# Fitting a nanobody to the surface of a Nonomuraea thioredoxin

The surface this nanobody covers combines a loop bearing a tryptophan with helical stretches that present prolines, a leucine and several charged side chains. It belongs to a thiol-disulfide isomerase or thioredoxin from Nonomuraea. All structures and binding outcomes here are predictions, with no experimental measurements behind them.

Target sequence: MPATLKFSARTLDGAAFQGASLAGRPVAFWFWAPWCPKCLSEAPAVKTAAGTYREVAFVGVAGLDTEAAMKEFVQRTGTGHLVHLSDAKGAVWTKLGISQQSTFVFMKPDGSIKKAAGPLSQDKLDAHLRELLGR

Starting nanobody: EVQLQESGGGLVQAGGSLRLSCAASGRTFSIGLMGWFRQAPGKEREFVAEILWDGGITYYADSVKGRFTISRDNAKNTVYLQMNSLKPEDTAVYYCAAAREDDSPERYWGQGTQVTVSS

Structure prediction before any mutation:
């Protein structure tokens, strides 16, 4: 199990979440903040990709604001079908070395990662996901 | 040093309409997004609506979807909130807010305008 998956968090729905549950799967992490123009601009592409690439575990990691604001973001962007982690204290952000919102981390099943700064258009996000899946 | 000036608040009967305006002035940085929040007495400030300056994508709180419409006039650096089918629950101080196009965490707030919906 990769060291980067050795974390515990809670989802915005209040459920416990263990990073270890993602081991051996292709993962796309999306680091976002509620009042973030880049995050809001890329949210439609993330919403579409999560429905298209169902073999990829999409995990939103919300930070830099209150949990109430994070829930409002998920509601207004329509991204509630993704798992979203409440990371107001930044533990998951720190674990993955992320210091800026609108950042993606693509993790292969072997735990190797590739980071990409957003905003990502649908075409760019698709390209990263195809690469992640070896297509 | 950005100044946000709200207008258009007032007293209206339930079922009525109001149109709020917010003009941005006094700053040269690029605005990335503008929006509206509201705060009722004894409650936390809550999100109402927002519009991305580039592309014009809009988002709304569930409580106002279908009743409120946000729009912008780029030439005037102004955002509008058309509020229809108003309910007593919409009574609040409405605040205009703006964020920069870059990743700055700064938020800019107006002074607020009172909206009161009587039953």
């Amino acid at each position: 199990m990769p060291a980067t998956l050795k974390f515990s968090a809670r989802t915005l729905d209040g459920a416990a979440f263990q990073g270890a549950s993602l081991a051996g799967r292709p993962v796309a992490f999306w680091f976002w903040a509620p009042w973030c123009p880049k995050c809001l601009s890329e949210a439609p592409a993330v919403k579409t990709a999560a429905g298209t690439y169902r073999e990829v575990a999409f995990v939103g990691v919300a930070g830099l604001d209150t949990e109430a604001a994070m829930k409002e973001f998920v509601q207004r962007t329509g991204t509630g079908h993704l798992v979203h982690l409440s990371d107001a204290k930044g533990a998951v952000w720190t674990k993955l070395g992320i210091s800026q919102q609108s950042t993606f981390v693509f993790m292969k099943p072997d735990g190797s990662i590739k980071k990409a700064a957003g905003p990502l258009s649908q075409d760019k996000l698709d390209a990263h996901l195809r690469e992640l899946l070896g297509r | 040093e950005v100044q946000l000036q709200e207008s258009g608040g007032g007293l209206v009967q339930a079922g009525g309409s109001l149109r709020l305006s917010c003009a941005a002035s006094g700053r040269t940085f690029s605005i990335g997004l503008m929006g509206w929040f509201r705060q009722a007495p004894g409650k936390e400030r809550e999100f109402v609506a927002e519009i991305l300056w580039d592309g014009g994508i809009t988002y709304y709180a569930d409580s106002v979807k279908g009743r409120f419409t946000i729009s912008r006039d780029n030439a005037k650096n102004t955002v509008y909130l058309q509020m229809n089918s108003l309910k007593p629950e919409d009574t609040a101080v409405y605040y205009c807010a703006a964020a920069r196009e870059d990743d700055s965490p700064e938020r800019y707030w107006g002074q607020g305008t009172q909206v009161t919906v009587s039953s």

Residues are numbered sequentially along each chain, without an antibody scheme. At the start, binder L33, F37 and L52 between them cover target W35, P37 and L40, while binder E50 and R107 form salt bridges with target R76 and D65, respectively. Each trial mutates the working design, the best nanobody so far, and is compared with it.

## CDR2 and CDR3 across the site

Trial 1 makes Y59R, and predicted binding is greatly reduced. In CDR2, the tyrosine hydrogen-bonds to the backbone of target L40 and lies against target L40, R76 and T77. With arginine, the nanobody cannot be placed reliably. A plausible reading is that a flexible cation replaces the ring poorly, especially beside another arginine.

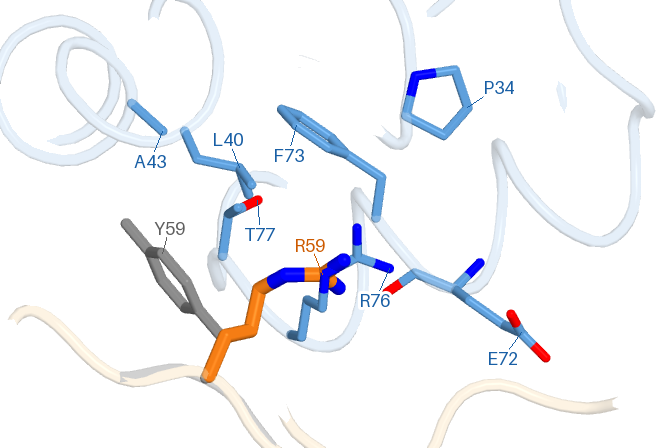
Y59R is overlaid on the earlier pose, with the old side chain gray, the new one orange and target residues, including L40, R76 and T77, blue. Dashes in these pictures mark polar contacts in a single prediction; the text follows the consensus of the predictions, so the two can differ.

Trial 2 combines I57M/S104P/R107K and is strongly favored by the calculation. In CDR2, methionine reaches target S41 and P44, whereas isoleucine has no consistent partner. In CDR3, proline grazes target Q101 where serine makes no lasting contact, and it may stiffen the loop. Lysine preserves arginine's contact with target W35 and salt bridge to target D65, although binder D103 loses its bridge to target K38. No single mutation can take the credit, and all three enter the working design.

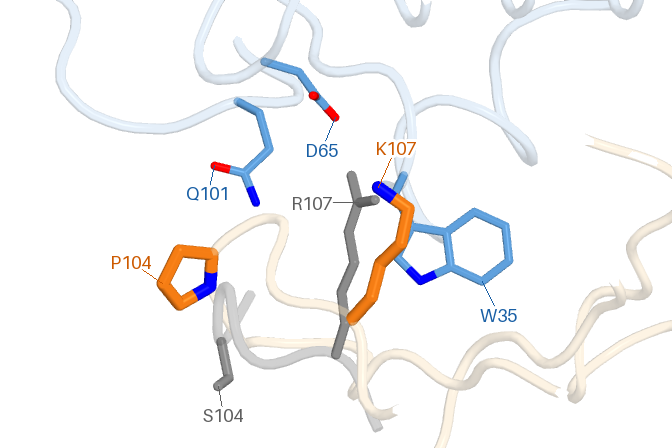
R107K and S104P are shown with target W35, D65 and Q101.

With R100F in trial 3, computed binding goes down. The CDR3 arginine only brushes target P37, and phenylalanine finds no stable contact. Elsewhere, binder L52 loses target P37, and binder D62 loses its hydrogen bond and packing with target Q75. This suggests that a peripheral mutation can shift how the whole nanobody sits. Arginine stays.

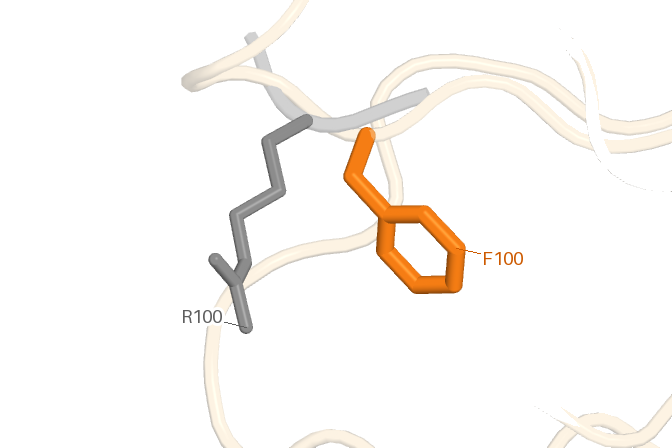
R100F is shown with no target residue close enough to draw.

## Around target W35, L40 and R76

Trial 4 introduces L52F, which is predicted to be highly damaging. The CDR2 leucine fits against target P37, L40 and S41, but the phenylalanine variant yields no dependable binding arrangement. Both side chains are hydrophobic, so the likely difficulty is fitting a larger, flat ring against this helix. Leucine is retained.

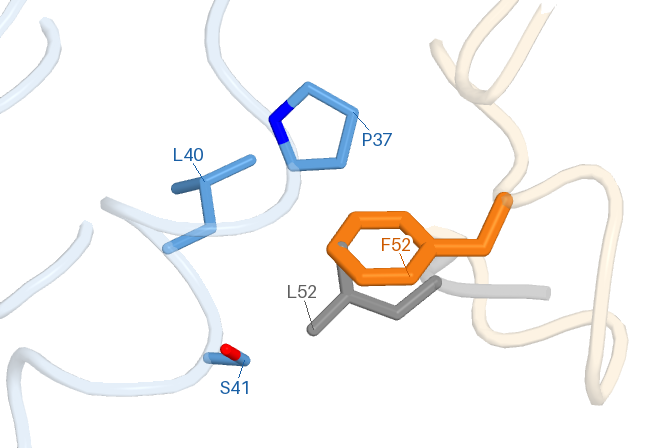
L52F appears beside target P37, L40 and S41.

E106F, in trial 5, is expected to reduce affinity sharply. The CDR3 glutamate makes only glancing contact with target W35, and with phenylalanine the geometry of the complex becomes uncertain. So slight a contact does not explain so large a change. The mutation is set aside.

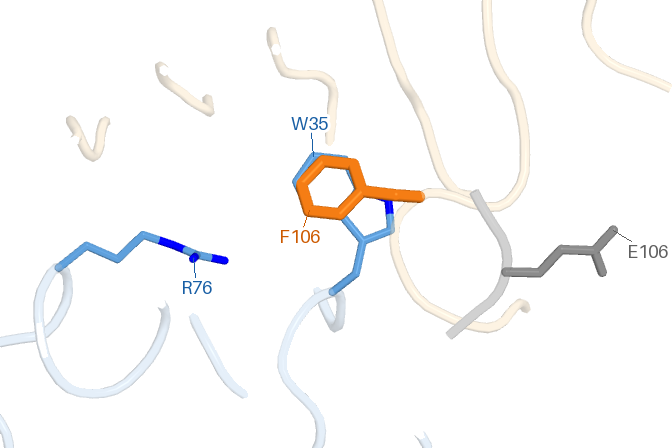
E106F is superimposed on the earlier pose with target W35 and R76.

Trial 6 reverses a charge with E50R, and computed binding goes down steeply. The CDR2 glutamate rests against target W35, L40 and R76 and forms a salt bridge with the last. The variant has no reliable placement, probably because it replaces an attractive pair with two bulky positive side chains. The working design keeps glutamate.

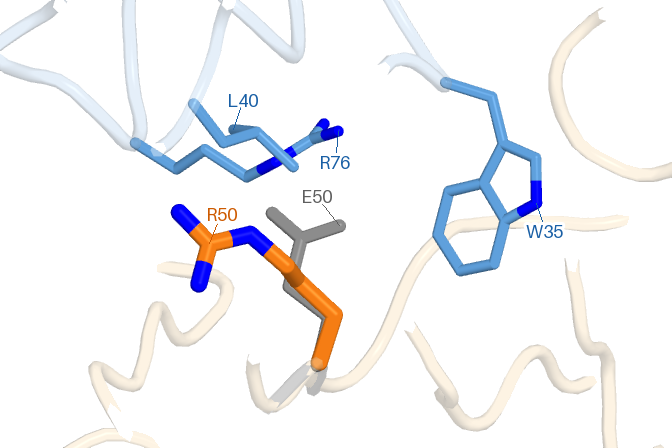
E50R is laid onto the earlier pose among target W35, L40 and R76.

Trial 7 shortens the same residue with E50D and is disfavored by the calculation. Aspartate keeps the salt bridge and gains a hydrogen bond to target W35, but no longer packs against target L40 or R76. Binder F47, L52 and M57 also lose contact with target R76, S41 and P44, respectively. The site appears to need reach as well as negative charge, and glutamate remains.

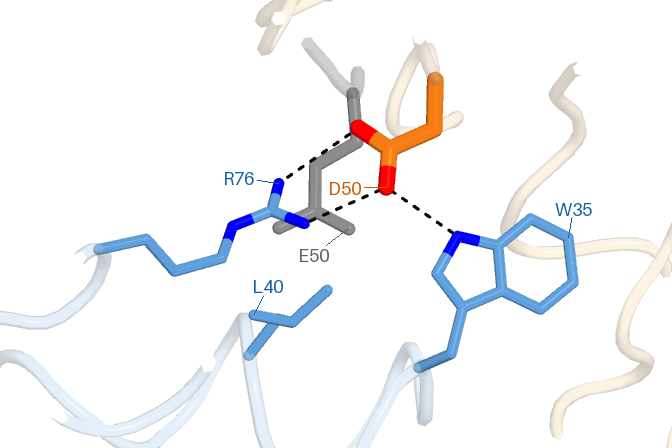
E50D is shown with target W35, L40 and R76.

## The helix from target P37 to P44

In trial 8, G32K is expected to enhance affinity. The CDR1 glycine scarcely meets target P37, whereas lysine lies against it, and binder D102 gains contact with target K38. The hydrocarbon portion of lysine may supply a useful surface for the proline ring. G32K joins the working design.

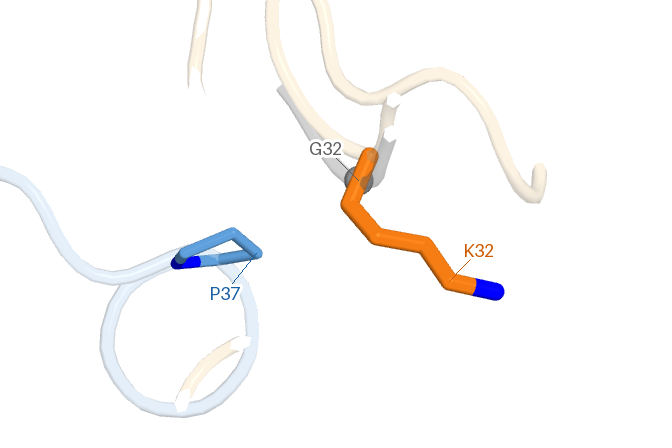
G32K is shown next to target P37.

Trial 9 makes M57F, and predicted binding is much reduced. Methionine's contacts with target S41 and P44 disappear, phenylalanine holds none of its own, and binder D102 loses target K38. A rigid ring may be unable to follow the helix surface as an aliphatic chain can. Methionine is kept.

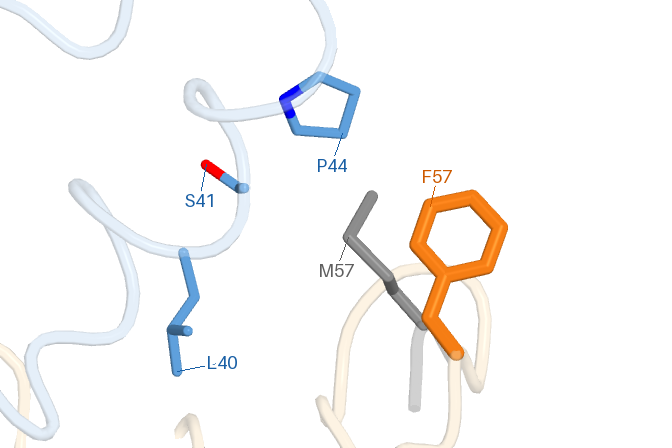
M57F appears with target L40, S41 and P44.

## CDR3 and CDR1 beside target W35

E106K, the mutation in trial 10, is predicted to be advantageous. In the current working design, this CDR3 glutamate has no persistent target contact. Lysine just reaches target W35, while binder D102 loses contact with target K38. These changes do not account for the gain, though altered charge balance in the acidic CDR3 loop is one possibility. E106K is carried forward.

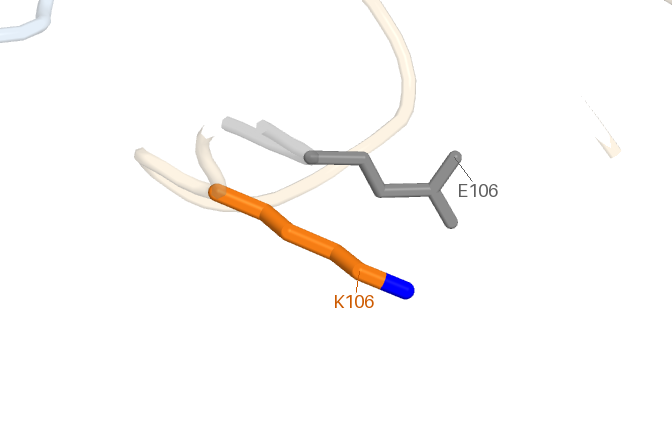
E106K is shown without target residues, none being near enough to draw.

Trial 11 introduces L33Y and is heavily disfavored by the calculation. The CDR1 leucine nestles among target W35, P37 and L40, and the tyrosine variant gives no trustworthy complex. This nonpolar niche probably lacks room for an aromatic ring, and leucine stays.

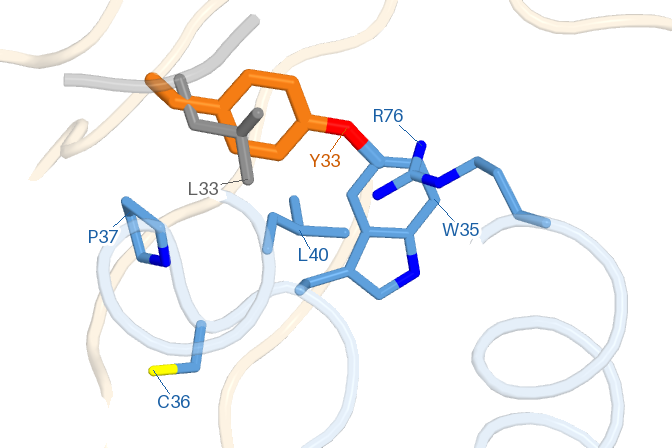
L33Y is shown with target residues including W35, P37 and L40.

For L33F/G35L/P105G in trial 12, computed binding goes far down. Before mutation, binder L33 occupies its niche, binder G35 in CDR1 skims target W35, and binder P105 in CDR3 lightly touches target W35 and Q101. Afterward, the nanobody has no well-defined position. Crowding in CDR1 or a looser CDR3 could be responsible, but their effects cannot be separated. None is adopted.

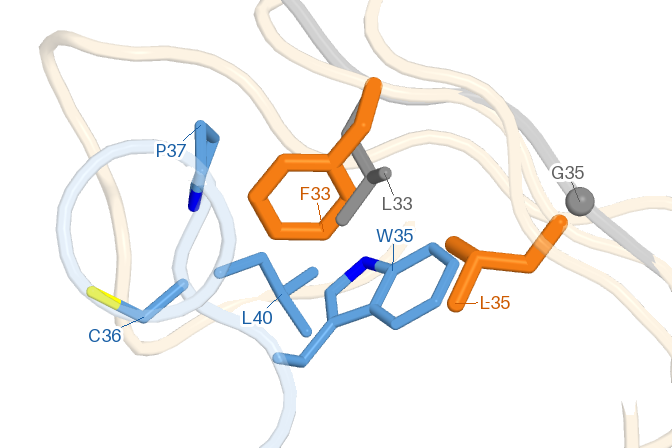
L33F and G35L are overlaid on the earlier pose with target W35, C36, P37 and L40.

## Side chains of CDR2 and CDR3

Trial 13 makes M57L, and predicted binding is essentially unchanged. Methionine lies against target S41 and P44, while leucine only grazes target L40 and P44. The methionine contacts therefore seem dispensable, and the result with phenylalanine may owe more to its shape than to their loss. The working design retains methionine.

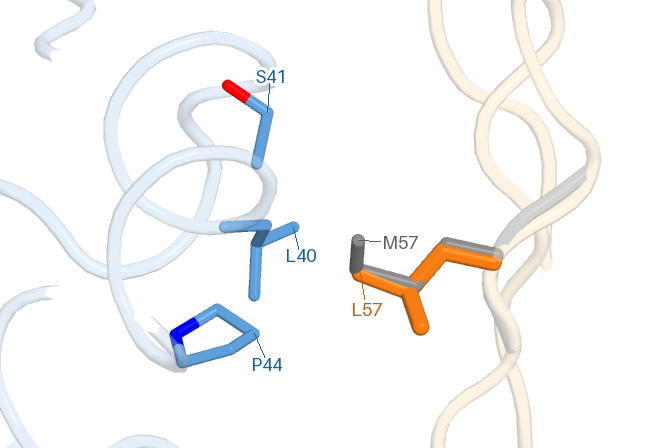
M57L is shown beside target L40, S41 and P44.

K106T, in trial 14, is expected to reduce affinity. Threonine loses lysine's faint contact with target W35, although binder E101 now meets target K38 and binder D102 gains a backbone hydrogen bond to target Q101. Added contacts thus need not improve a prediction. Lysine's length or charge may matter here, and it is kept.

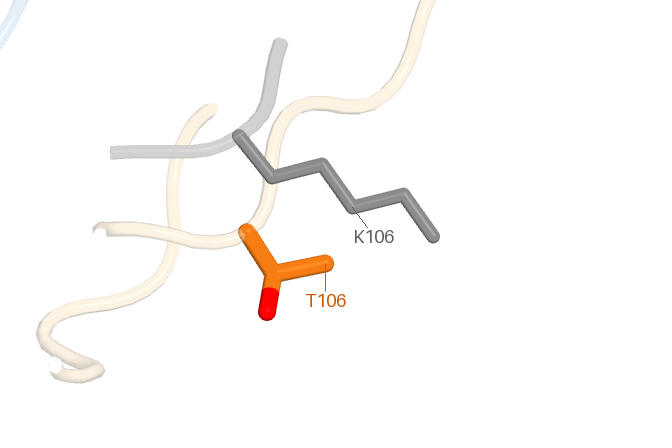
K106T appears with no target residue within drawing range.

Trial 15 introduces L52Y, which is predicted to be severely damaging. Leucine's fit against target P37, L40 and S41 gives way to a complex that cannot be modelled with confidence. As with phenylalanine, the ring is the likely obstacle, and leucine remains.

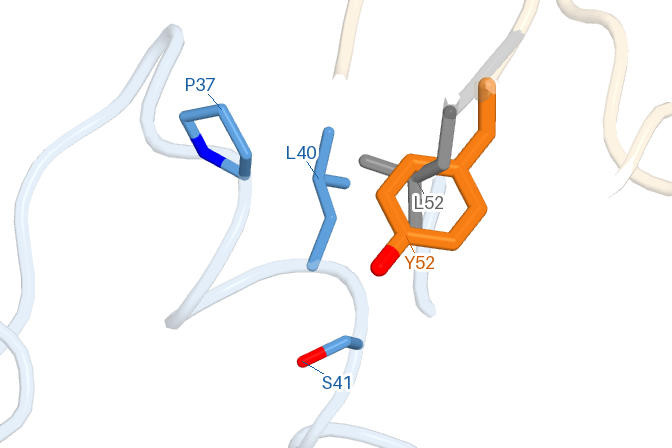
L52Y is shown with target P37, L40 and S41.

## The interface as a whole

The best design is that of trial 10, carrying G32K/I57M/S104P/E106K/R107K. Its predicted binding is greatly improved over the start, and its interface is modelled with confidence.

Final nanobody: EVQLQESGGGLVQAGGSLRLSCAASGRTFSIKLMGWFRQAPGKEREFVAEILWDGGMTYYADSVKGRFTISRDNAKNTVYLQMNSLKPEDTAVYYCAAAREDDPPKKYWGQGTQVTVSS

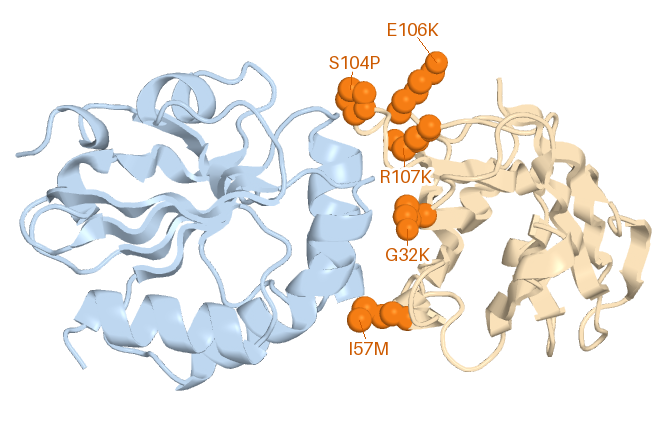
The final complex shows the target in pale blue and the binder in pale orange, with side chains that differ from the start as orange spheres.

The predictions favor a binder that surrounds target W35 and fits closely against target P37 and L40. Leucines at binder positions 33 and 52 carry this nonpolar surface, alongside binder F37 and the alanines at 97 to 99, which are not varied. Near target R76, the preference is for glutamate at binder position 50, supplying charge and reach, and tyrosine at 59, supplying a ring and a hydrogen bond. Binder D62 and K107 add modelled polar links to target Q75 and D65.

At the margins, the calculation favors lysine at binder positions 32 and 106, arginine over phenylalanine at 100, and either methionine or leucine at 57. It argues against arginine at 50 or 59, a shorter acid at 50, and threonine at 106. Above all, it argues against adding aromatic bulk at binder positions 33, 52, 57, 100 and 106, where every variant with a new ring has reduced predicted binding.